The target was a TIGR04076 family protein from Bacteria, and the sequence modelled may be a single domain of it.

Target sequence: MTKEVIRKYGERVGYSENELKIFHDGGHRIRQVERLSEASSLYTIEAEVVKACNCNSEHSIGQKFIIDVDGNFITKLCPKRMCVYLTSQLVVPVALINERLSEGLSPNDFHFMRYIRCPDTGVECLGYGEVTLKVQVVKRAKQK

Starting binder sequence: SEVAEARREFLEALTEFVMRMFRRKGWIHGMSPADQRELSRTKAEEAINQQGYQSAEQYRRAYDDIRAVLQ

The two are predicted to dock like this:
């Protein structure tokens, strides 16, 4: 049984005994946490800047945003400047990867939103700049 | 057209995915079924427009990705 995973989750997020009972009553939330527990230790999501022109946040080609499979930026591995307008575009592709992992599907065998763009339309289109991210799933590096 | 039909089919599938994801994450609890569907369709269409697909083949490849998770 994976009851230890659920206990640890409740401690981490700070559920009271009452809240833990409420969380258990649905059952579906338990299954979601259990399904993703193993994947969370094995994978991260990488969004790499593959195009950047005139970006106000100064994102440049080769910069990488590292996100755990639950949608949290691993900030030590991310650029010092993180444009909220660019990074907000990651919601759907991160959700798709999350769902693939919870269904036991191959993490990288997808085409939809492999590339995502900053909403800024660029200087030729009455905007200011352009950024494109390539999104993929990578194995977590082992600790030394 | 073939492109327009492929886009329509993909939008329907992506809307179902977004709605399932919203429900599973607990983001739309308490909304009417009609409101849930409209929110999900709006989000799906924004994602499609952001991609800028121009061919039926692009939509069909994306459709296959979504069908894989909807099972």
């Amino acid at each position: 049984m994976t009851k230890e995973v659920i206990r640890k989750y409740g401690e981490r997020v700070g559920y009271s005994e009452n809240e833990l009972k409420i969380f258990h009553d649905g059952g579906h939330r338990i299954r979601q946490v259990e399904r993703l527990s193993e994947a969370s230790s094995l994978y991260t999501i990488e969004a790499e800047v593959v195009k950047a022109c005139n970006c106000n946040s100064e994102h440049s080609i080769g910069q990488k945003f590292i996100i755990d499979v639950d949608g949290n930026f691993i900030t030590k591995l991310c650029p010092k400047r993180m444009c909220v307008y660019l990074t907000s575009q990651l919601v759907v592709p991160v959700a798709l990867i999350n769902e693939r992992l919870s269904e036991g599907l191959s993490p990288n065998d997808f085409h939809f939103m492999r590339y995502i763009r900053c909403p800024d339309t660029g200087v030729e289109c009455l905007g200011y700049g352009e950024v494109t991210l390539k999104v993929q799933v990578v194995k977590r590096a082992k600790q030394k | 057209s073939e492109v327009a039909e492929a886009r329509r089919e993909f939008l329907e599938a992506l809307t179902e995915f977004v709605m399932r994801m919203f429900r599973r994450k607990g983001w739309i609890h308490g909304m009417s079924p009609a409101d849930q569907r409209e929110l999900s369709r709006t989000k799906a269409e924004e994602a499609i427009n952001q991609q800028g697909y121009q061919s039926a083949e692009q939509y069909r490849r994306a459709y296959d990705d979504i069908r894989a998770v909807l099972q």

Both the structures and the verdicts on binding reported here were computed; no affinity was measured.

The first design carried one change, K25F, in the binder's first helix. K25 made only a glancing contact with target N98. With K25F made, binding to the target was predicted to be much poorer, and the starting sequence remained the current lead. F25 found no lasting contact on the target, although binder M21 gained V91 and binder I66 gained L96. A likely reason is that a charged, soluble side chain was exchanged for a greasy ring with nothing to bury it.

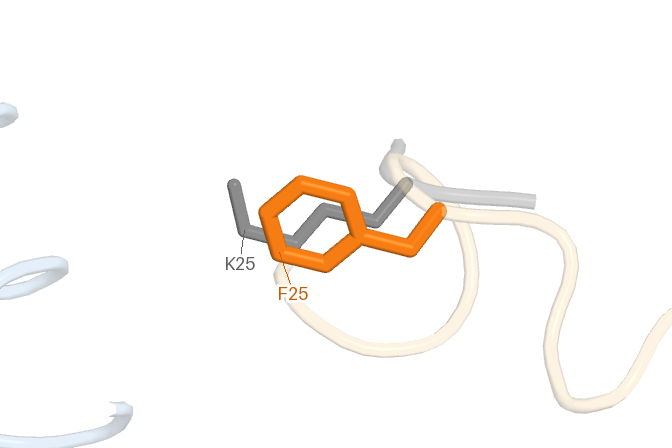
Close-up of K25F, with the old side chain in gray and the new one in orange; no target residue (these would be blue) is close enough to be drawn. These views use one predicted model apiece and draw its polar contacts as dashes; the text goes by what most predictions agree on, which may be fewer bonds.

The next design combined E45Q, in helix 2, with Y53F, in the loop that follows it. E45 had no steady contact with the target, while Y53 lay against target F112. With both changes in place, modelled binding was much weaker than for the current lead, which was kept. Q45 still touched nothing, and F53 still lay against F112. Binder Q51, however, lost M113 and its hydrogen bond to the backbone of Y115. Y53F removed only a hydroxyl, so the loss may lie in these shifts nearby, but the contacts do not settle it.

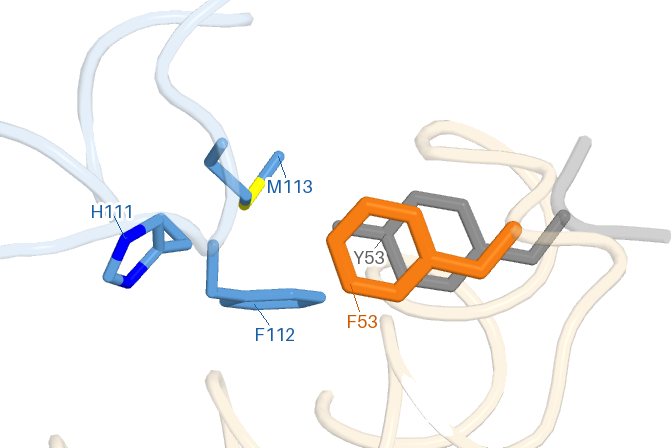
Close-up of Y53F beside target residues H111, F112 and M113.

K43Q and Q50E, both in helix 2, were then made together. K43 only grazed target V92. Q50 rested on target I116 and R117, and its side chain hydrogen-bonded to the backbone of R117. A quick pass on the pair suggested that it hurt predicted binding, and the current lead stood. Q43 settled more fully against V92, and E50 kept the contacts of Q50 while adding a salt bridge with R117. Binder V69 lost target L96. Opposite charges should attract here, so the contacts do not readily explain the decline.

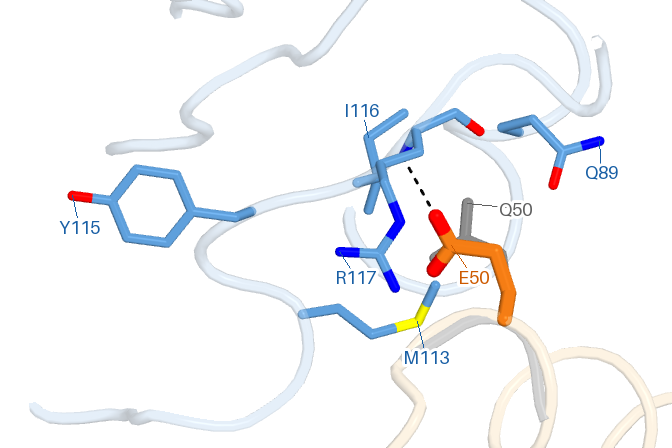
Close-up of Q50E beside target residues Q89, M113, Y115, I116 and R117.

The following design paired A47H, in helix 2, with R61S, in helix 3. A47 sat against target M113, and R61 lay along target H111. If these changes were made, binding was predicted to be much poorer, so neither was carried forward. The model did not place this complex with confidence, and no contacts could be read for H47 or S61. One possible reason is size: histidine is far bulkier than alanine at a point where the two chains already met. The part played by R61S remained unknown.

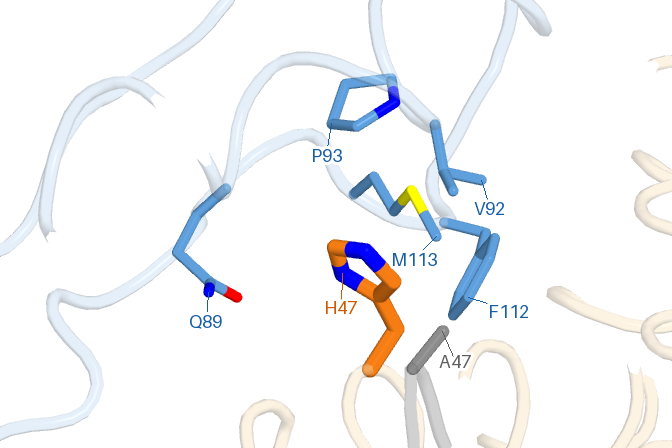
Close-up of A47H beside target residues Q89, V92, P93, F112 and M113.

F17V and R24A, both in helix 1, came next. F17 filled a space against target A95, L96 and E99. R24 formed salt bridges with target E99 and E103, though it also sat near the like charge of target R35. With the two changes in place, computed binding was weaker than for the current lead, which was retained. V17 held L96 and E99 but lost A95, while A24 made only slight contact with Q32. The smaller side chain and the missing positive charge could each have contributed, and the design does not separate them.

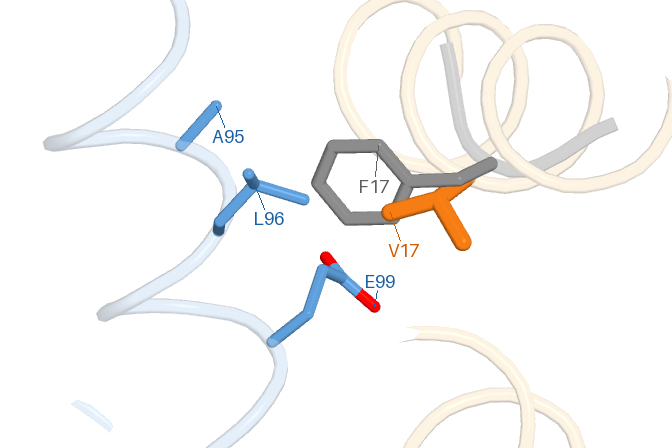
Close-up of F17V beside target residues A95, L96 and E99.

Another design placed R24H in helix 1 and A68W in helix 3. R24 was the residue bridging to target E99 and E103, and A68 only skimmed target R100 and L105. On a quick pass, the pair seemed to hurt expected binding, and the lead was unchanged. H24 touched Q32 and E99 and hydrogen-bonded to E99, while W68 covered E99, E103 and L105. Binder V69 lost both L96 and R100. The large tryptophan may have pushed its neighbor V69 away from the target, though the loss of arginine's full charge could also have mattered.

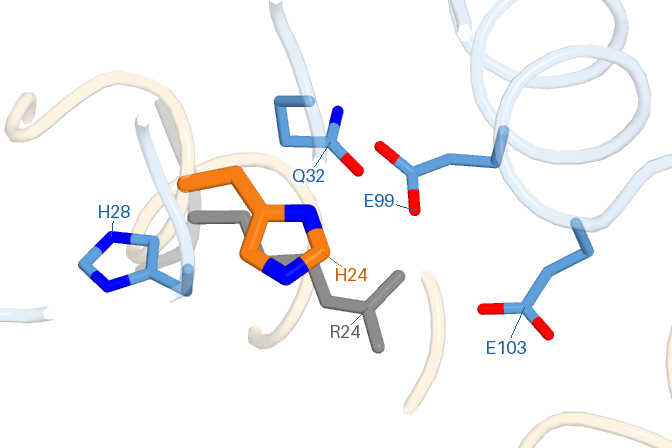
Close-up of R24H beside target residues H28, Q32, E99 and E103.

Q51N, in helix 2, was tried with R61Q, in helix 3. Q51 lay against target F112 and M113, and its side chain hydrogen-bonded to the backbone of M113 and Y115. R61 rested on target H111. If the pair were adopted, binding was predicted to be much poorer, and the current lead was kept. N51 still met F112 and M113 but lost the bond to Y115, and Q61 stayed on H111. Asparagine is one carbon shorter than glutamine, which probably cost it that reach. Binder Q50 also lost I116, and V69 lost L96.

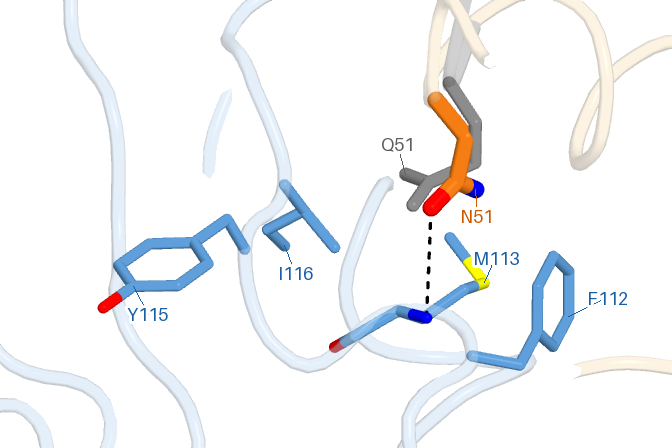
Close-up of Q51N beside target residues F112, M113, Y115 and I116.

Q50E was then tested again, this time with R24N. As before, Q50 contacted target I116 and R117, and R24 bridged to target E99 and E103. With both changes in place, modelled binding was weaker than for the current lead, which stayed as it was. E50 again formed a salt bridge with R117, but it no longer touched I116. N24 kept a hydrogen bond to E99 without any salt bridge. Losing a positive charge beside two acidic target residues is a plausible cause, although Q50E was again present in a weaker design.

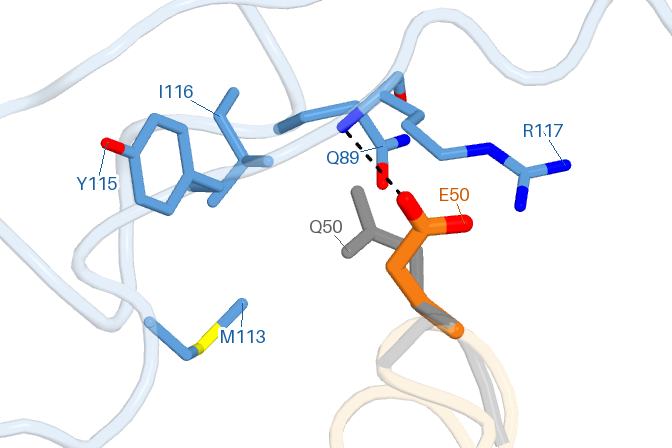
Close-up of Q50E, here made alongside R24N, beside target residues Q89, M113, Y115, I116 and R117.

A68E and V69M, neighbors in helix 3, were changed together. A68 only skimmed target R100 and L105, and V69 sat against target L96 and R100. A quick pass on this pair pointed to weaker predicted binding, and the lead was not replaced. E68 formed a salt bridge with R100 and touched L105, while M69 kept R100 but exchanged L96 for L105. Binder F17 lost A95, and Q50 lost I116. The new salt bridge apparently did not make up for the nonpolar contacts lost.

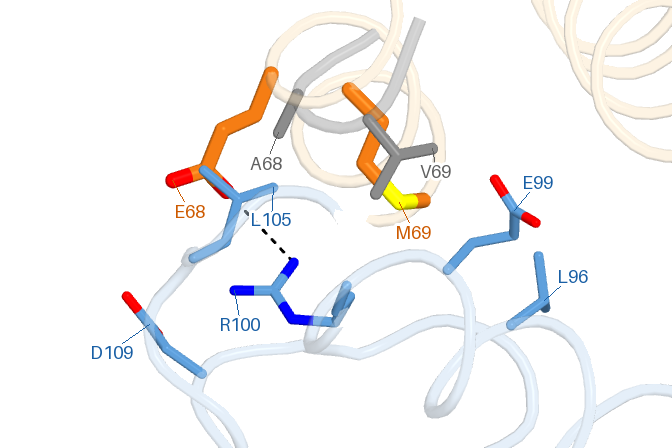
Close-up of A68E and V69M beside target residues L96, E99, R100, L105 and D109.

A47L and Q50S, both in helix 2, formed the next design. A47 sat against target M113, and Q50 held target I116 and the backbone of R117. If these changes were made, binding was predicted to be poorer, and the current lead was kept. L47 reached V92 as well as M113, but S50 scarcely met R117 and lost the rest. Serine is probably too short to replace glutamine here, and the extra nonpolar contact of L47 did not rescue the design.

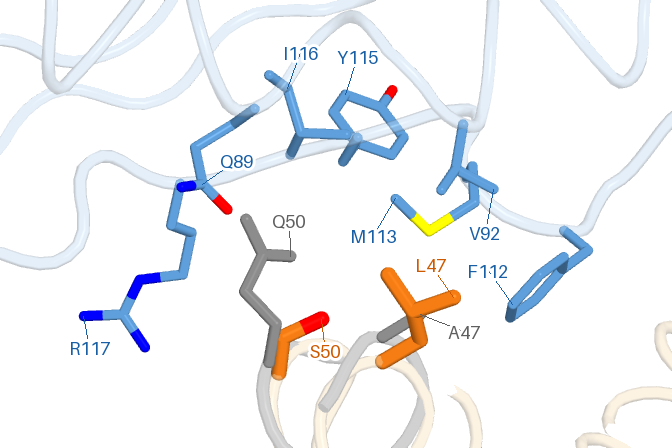
Close-up of A47L and Q50S beside target residues Q89, V92, F112, M113, Y115, I116 and R117.

N49Q, a single change in helix 2, followed. N49 had no steady contact with the target. With N49Q in place, computed binding was stronger than for the current lead, and this design became the new lead. Q49 made only a light contact with target R117, and binder D65 gained one with F112. The longer polar side chain may suit the edge of the interface, but contacts this small leave the gain largely unexplained.

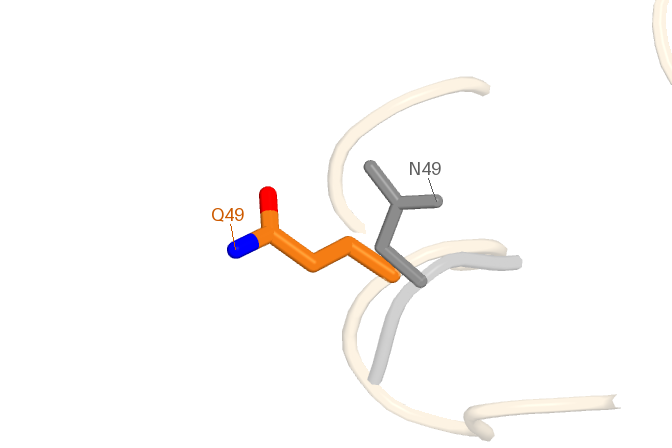
Close-up of N49Q; no target residue is close enough to be drawn.

Working from the N49Q lead, the next design joined M21Y, in helix 1, to Y53M, in the loop after helix 2. M21 sat against target A95, and Y53 lay on target F112. On a quick pass, the pair seemed to help predicted binding, so both changes were carried forward in a new lead. Y21 kept A95 and added N98, while M53 stayed on F112. Binder F22 gained V91, and Q50 gained M113 and a hydrogen bond to Q89. Binder R20 lost its salt bridges with E99 and E103, and R24 lost its bridge to E103. Tyrosine's larger, partly polar ring may suit a site that offers both alanine and asparagine, but the changes were not tested separately.

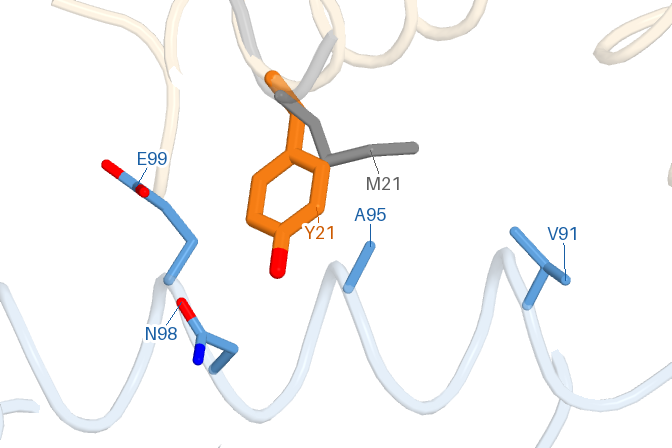
Close-up of M21Y beside target residues V91, A95, N98 and E99.

E12D, in helix 1, was made alone on this lead. E12 had no steady contact with the target. If E12D were made, binding was predicted to be comparable, and the lead was left as it was. D12 also touched nothing, and the only recorded difference was that Q50 lost its hydrogen bond to Q89. The change kept the negative charge at a position away from the target, which fits the small effect.

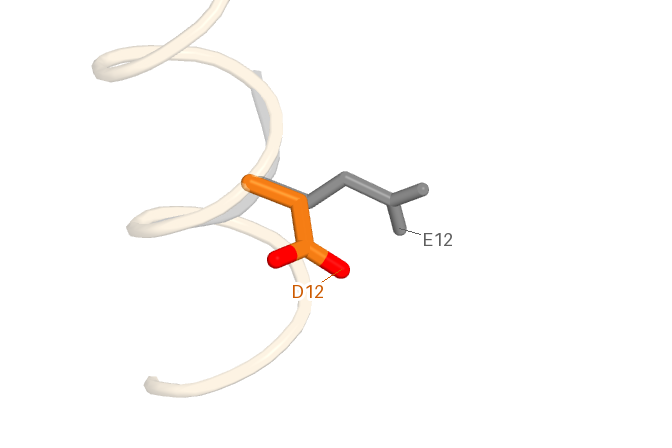
Close-up of E12D; no target residue is close enough to be drawn.

The next design combined R24Y, in helix 1, with E46L, in helix 2. In the lead, R24 touched target Q32, bridged to E99 and still sat near the like charge of R35. E46 made slight contact with target Q89. With both changes in place, modelled binding was much weaker than for the current lead, which was kept. Y24 only brushed H28, and L46 found no steady contact. Binder K43 lost V92, and Q50 lost M113. The missing salt bridge to E99 is one likely cause, and a greasy leucine without a partner is another.

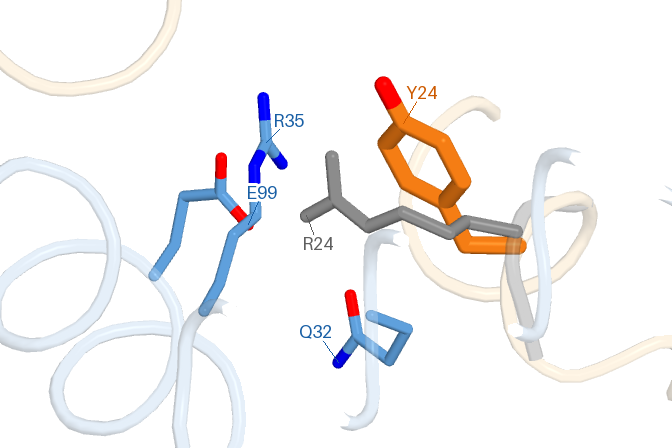
Close-up of R24Y beside target residues Q32, R35 and E99.

F10L and E16L, both in helix 1, were then tried. F10 lay against target F112, while E16 touched nothing steadily. A quick pass suggested that the pair was neutral for expected binding, and the lead did not change. L10 kept only a trace of contact with F112, and L16 made none. Binder I66 gained F112, and A47 gained V92. These new nonpolar contacts may have offset what the smaller side chain at position 10 gave up.

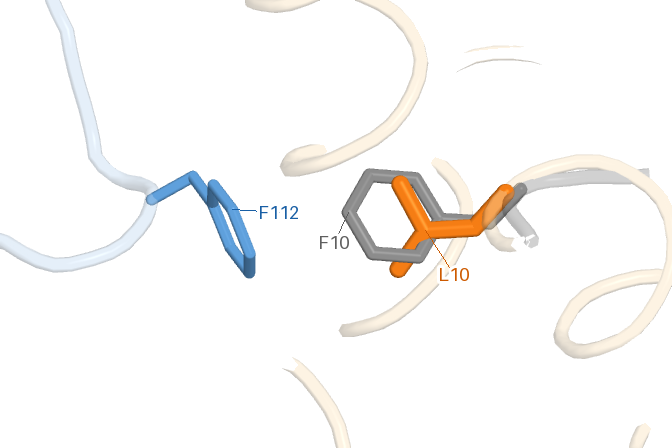
Close-up of F10L beside target residue F112.

F22V, in helix 1, was made alone. F22 lay against target V91. If F22V were made, binding was predicted to be much poorer, and the change was dropped. V22 no longer reached the target. Binder R24 lost Q32 and I66 lost L96, although Y21 gained E99 and V69 gained L96. Valine is much smaller than phenylalanine, and its failure to reach V91 is the likely reason.

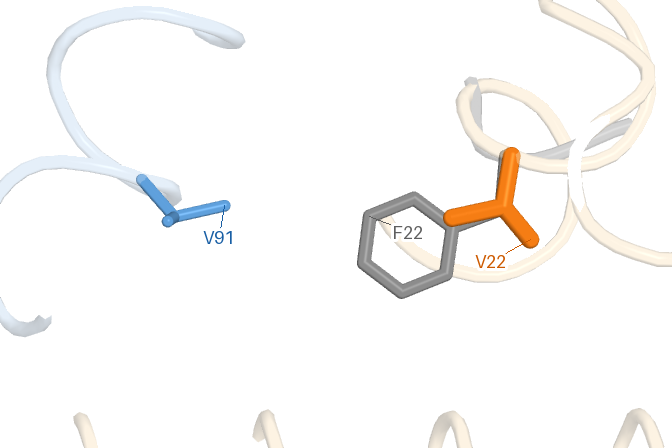
Close-up of F22V beside target residue V91.

V3A, in helix 1, was paired with K43I, in helix 2. V3 had no steady contact with the target, whereas K43 rested along target V91 and V92. With the pair in place, computed binding was about the same as for the current lead, which was retained. A3 touched nothing, and I43 made only slight contact with V92. Binder Q50 gained R117 but lost M113. Neither the charge nor the full reach of K43 therefore appeared essential in this design.

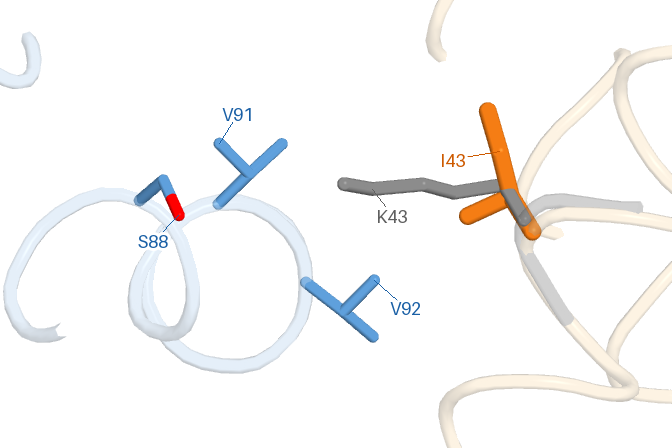
Close-up of K43I beside target residues S88, V91 and V92.

Q50N and Q51M, adjacent in helix 2, were changed together. Q50 hydrogen-bonded to target Q89 and to the backbone of R117, and touched M113 and I116. Q51 lay on F112 and M113, with side-chain hydrogen bonds to the backbone of M113 and Y115. A quick pass indicated that the pair badly hurt predicted binding, and the lead was kept. N50 retained the bond to Q89 and formed a backbone-to-backbone bond with R117, but lost M113 and I116. M51 kept its nonpolar contacts and lost both hydrogen bonds, as expected of a side chain that cannot form them in the same way.

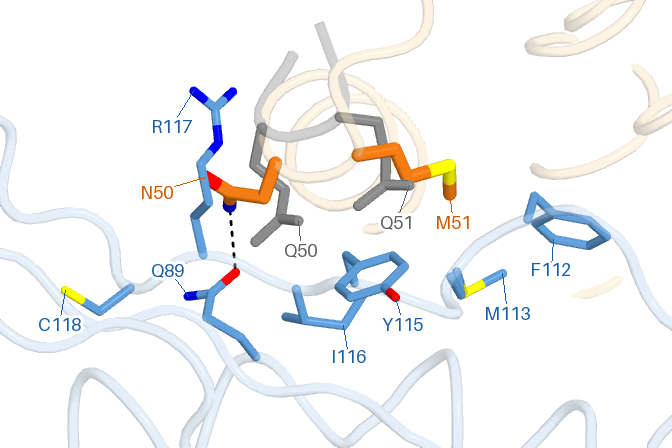
Close-up of Q50N and Q51M beside target residues Q89, F112, M113, Y115, I116, R117 and C118.

The best design overall was therefore the start with N49Q, M21Y and Y53M, and its binding was predicted to be better than that of the starting sequence.

Final binder sequence: SEVAEARREFLEALTEFVMRYFRRKGWIHGMSPADQRELSRTKAEEAIQQQGMQSAEQYRRAYDDIRAVLQ

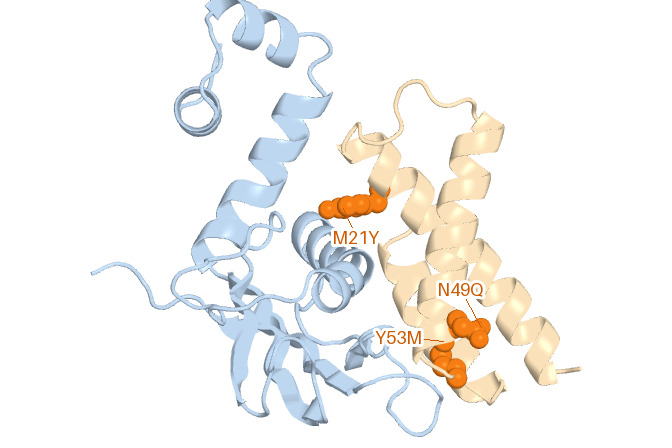
The whole final complex, with the target in pale blue, the binder in pale orange, and the side chains that differ from the start shown as orange spheres.

Taken together, the predictions favored a binder that presents nonpolar bulk to the target's helix and to F112, and well-placed polar groups to the strand beside it. On helix 1, F22 had the clearest support, since trimming it to valine was costly on its own. F17 probably also needs its size, though its only test included R24A. Tyrosine at 21 and methionine at 53 belonged to the best design, but their separate effects are unknown. Position 10 tolerated leucine when E16L was also present.

Position 24 appeared to want arginine, facing target E99. Alanine, histidine, asparagine and tyrosine all accompanied weaker predictions, though always with a second change. On helix 2, glutamine was favored at 50 and 51, where it reached the backbone around M113 to R117. Every replacement there came in a weaker design, again never alone. Glutamine at 49 helped by itself, and position 43 accepted isoleucine alongside V3A.

The predictions advised against an unpartnered aromatic at 25. They gave no support for enlarging A47, A68 or V69, or for replacing R61, although those changes were tested only in pairs. Added contacts, even salt bridges to R100 or R117, did not ensure stronger predicted binding.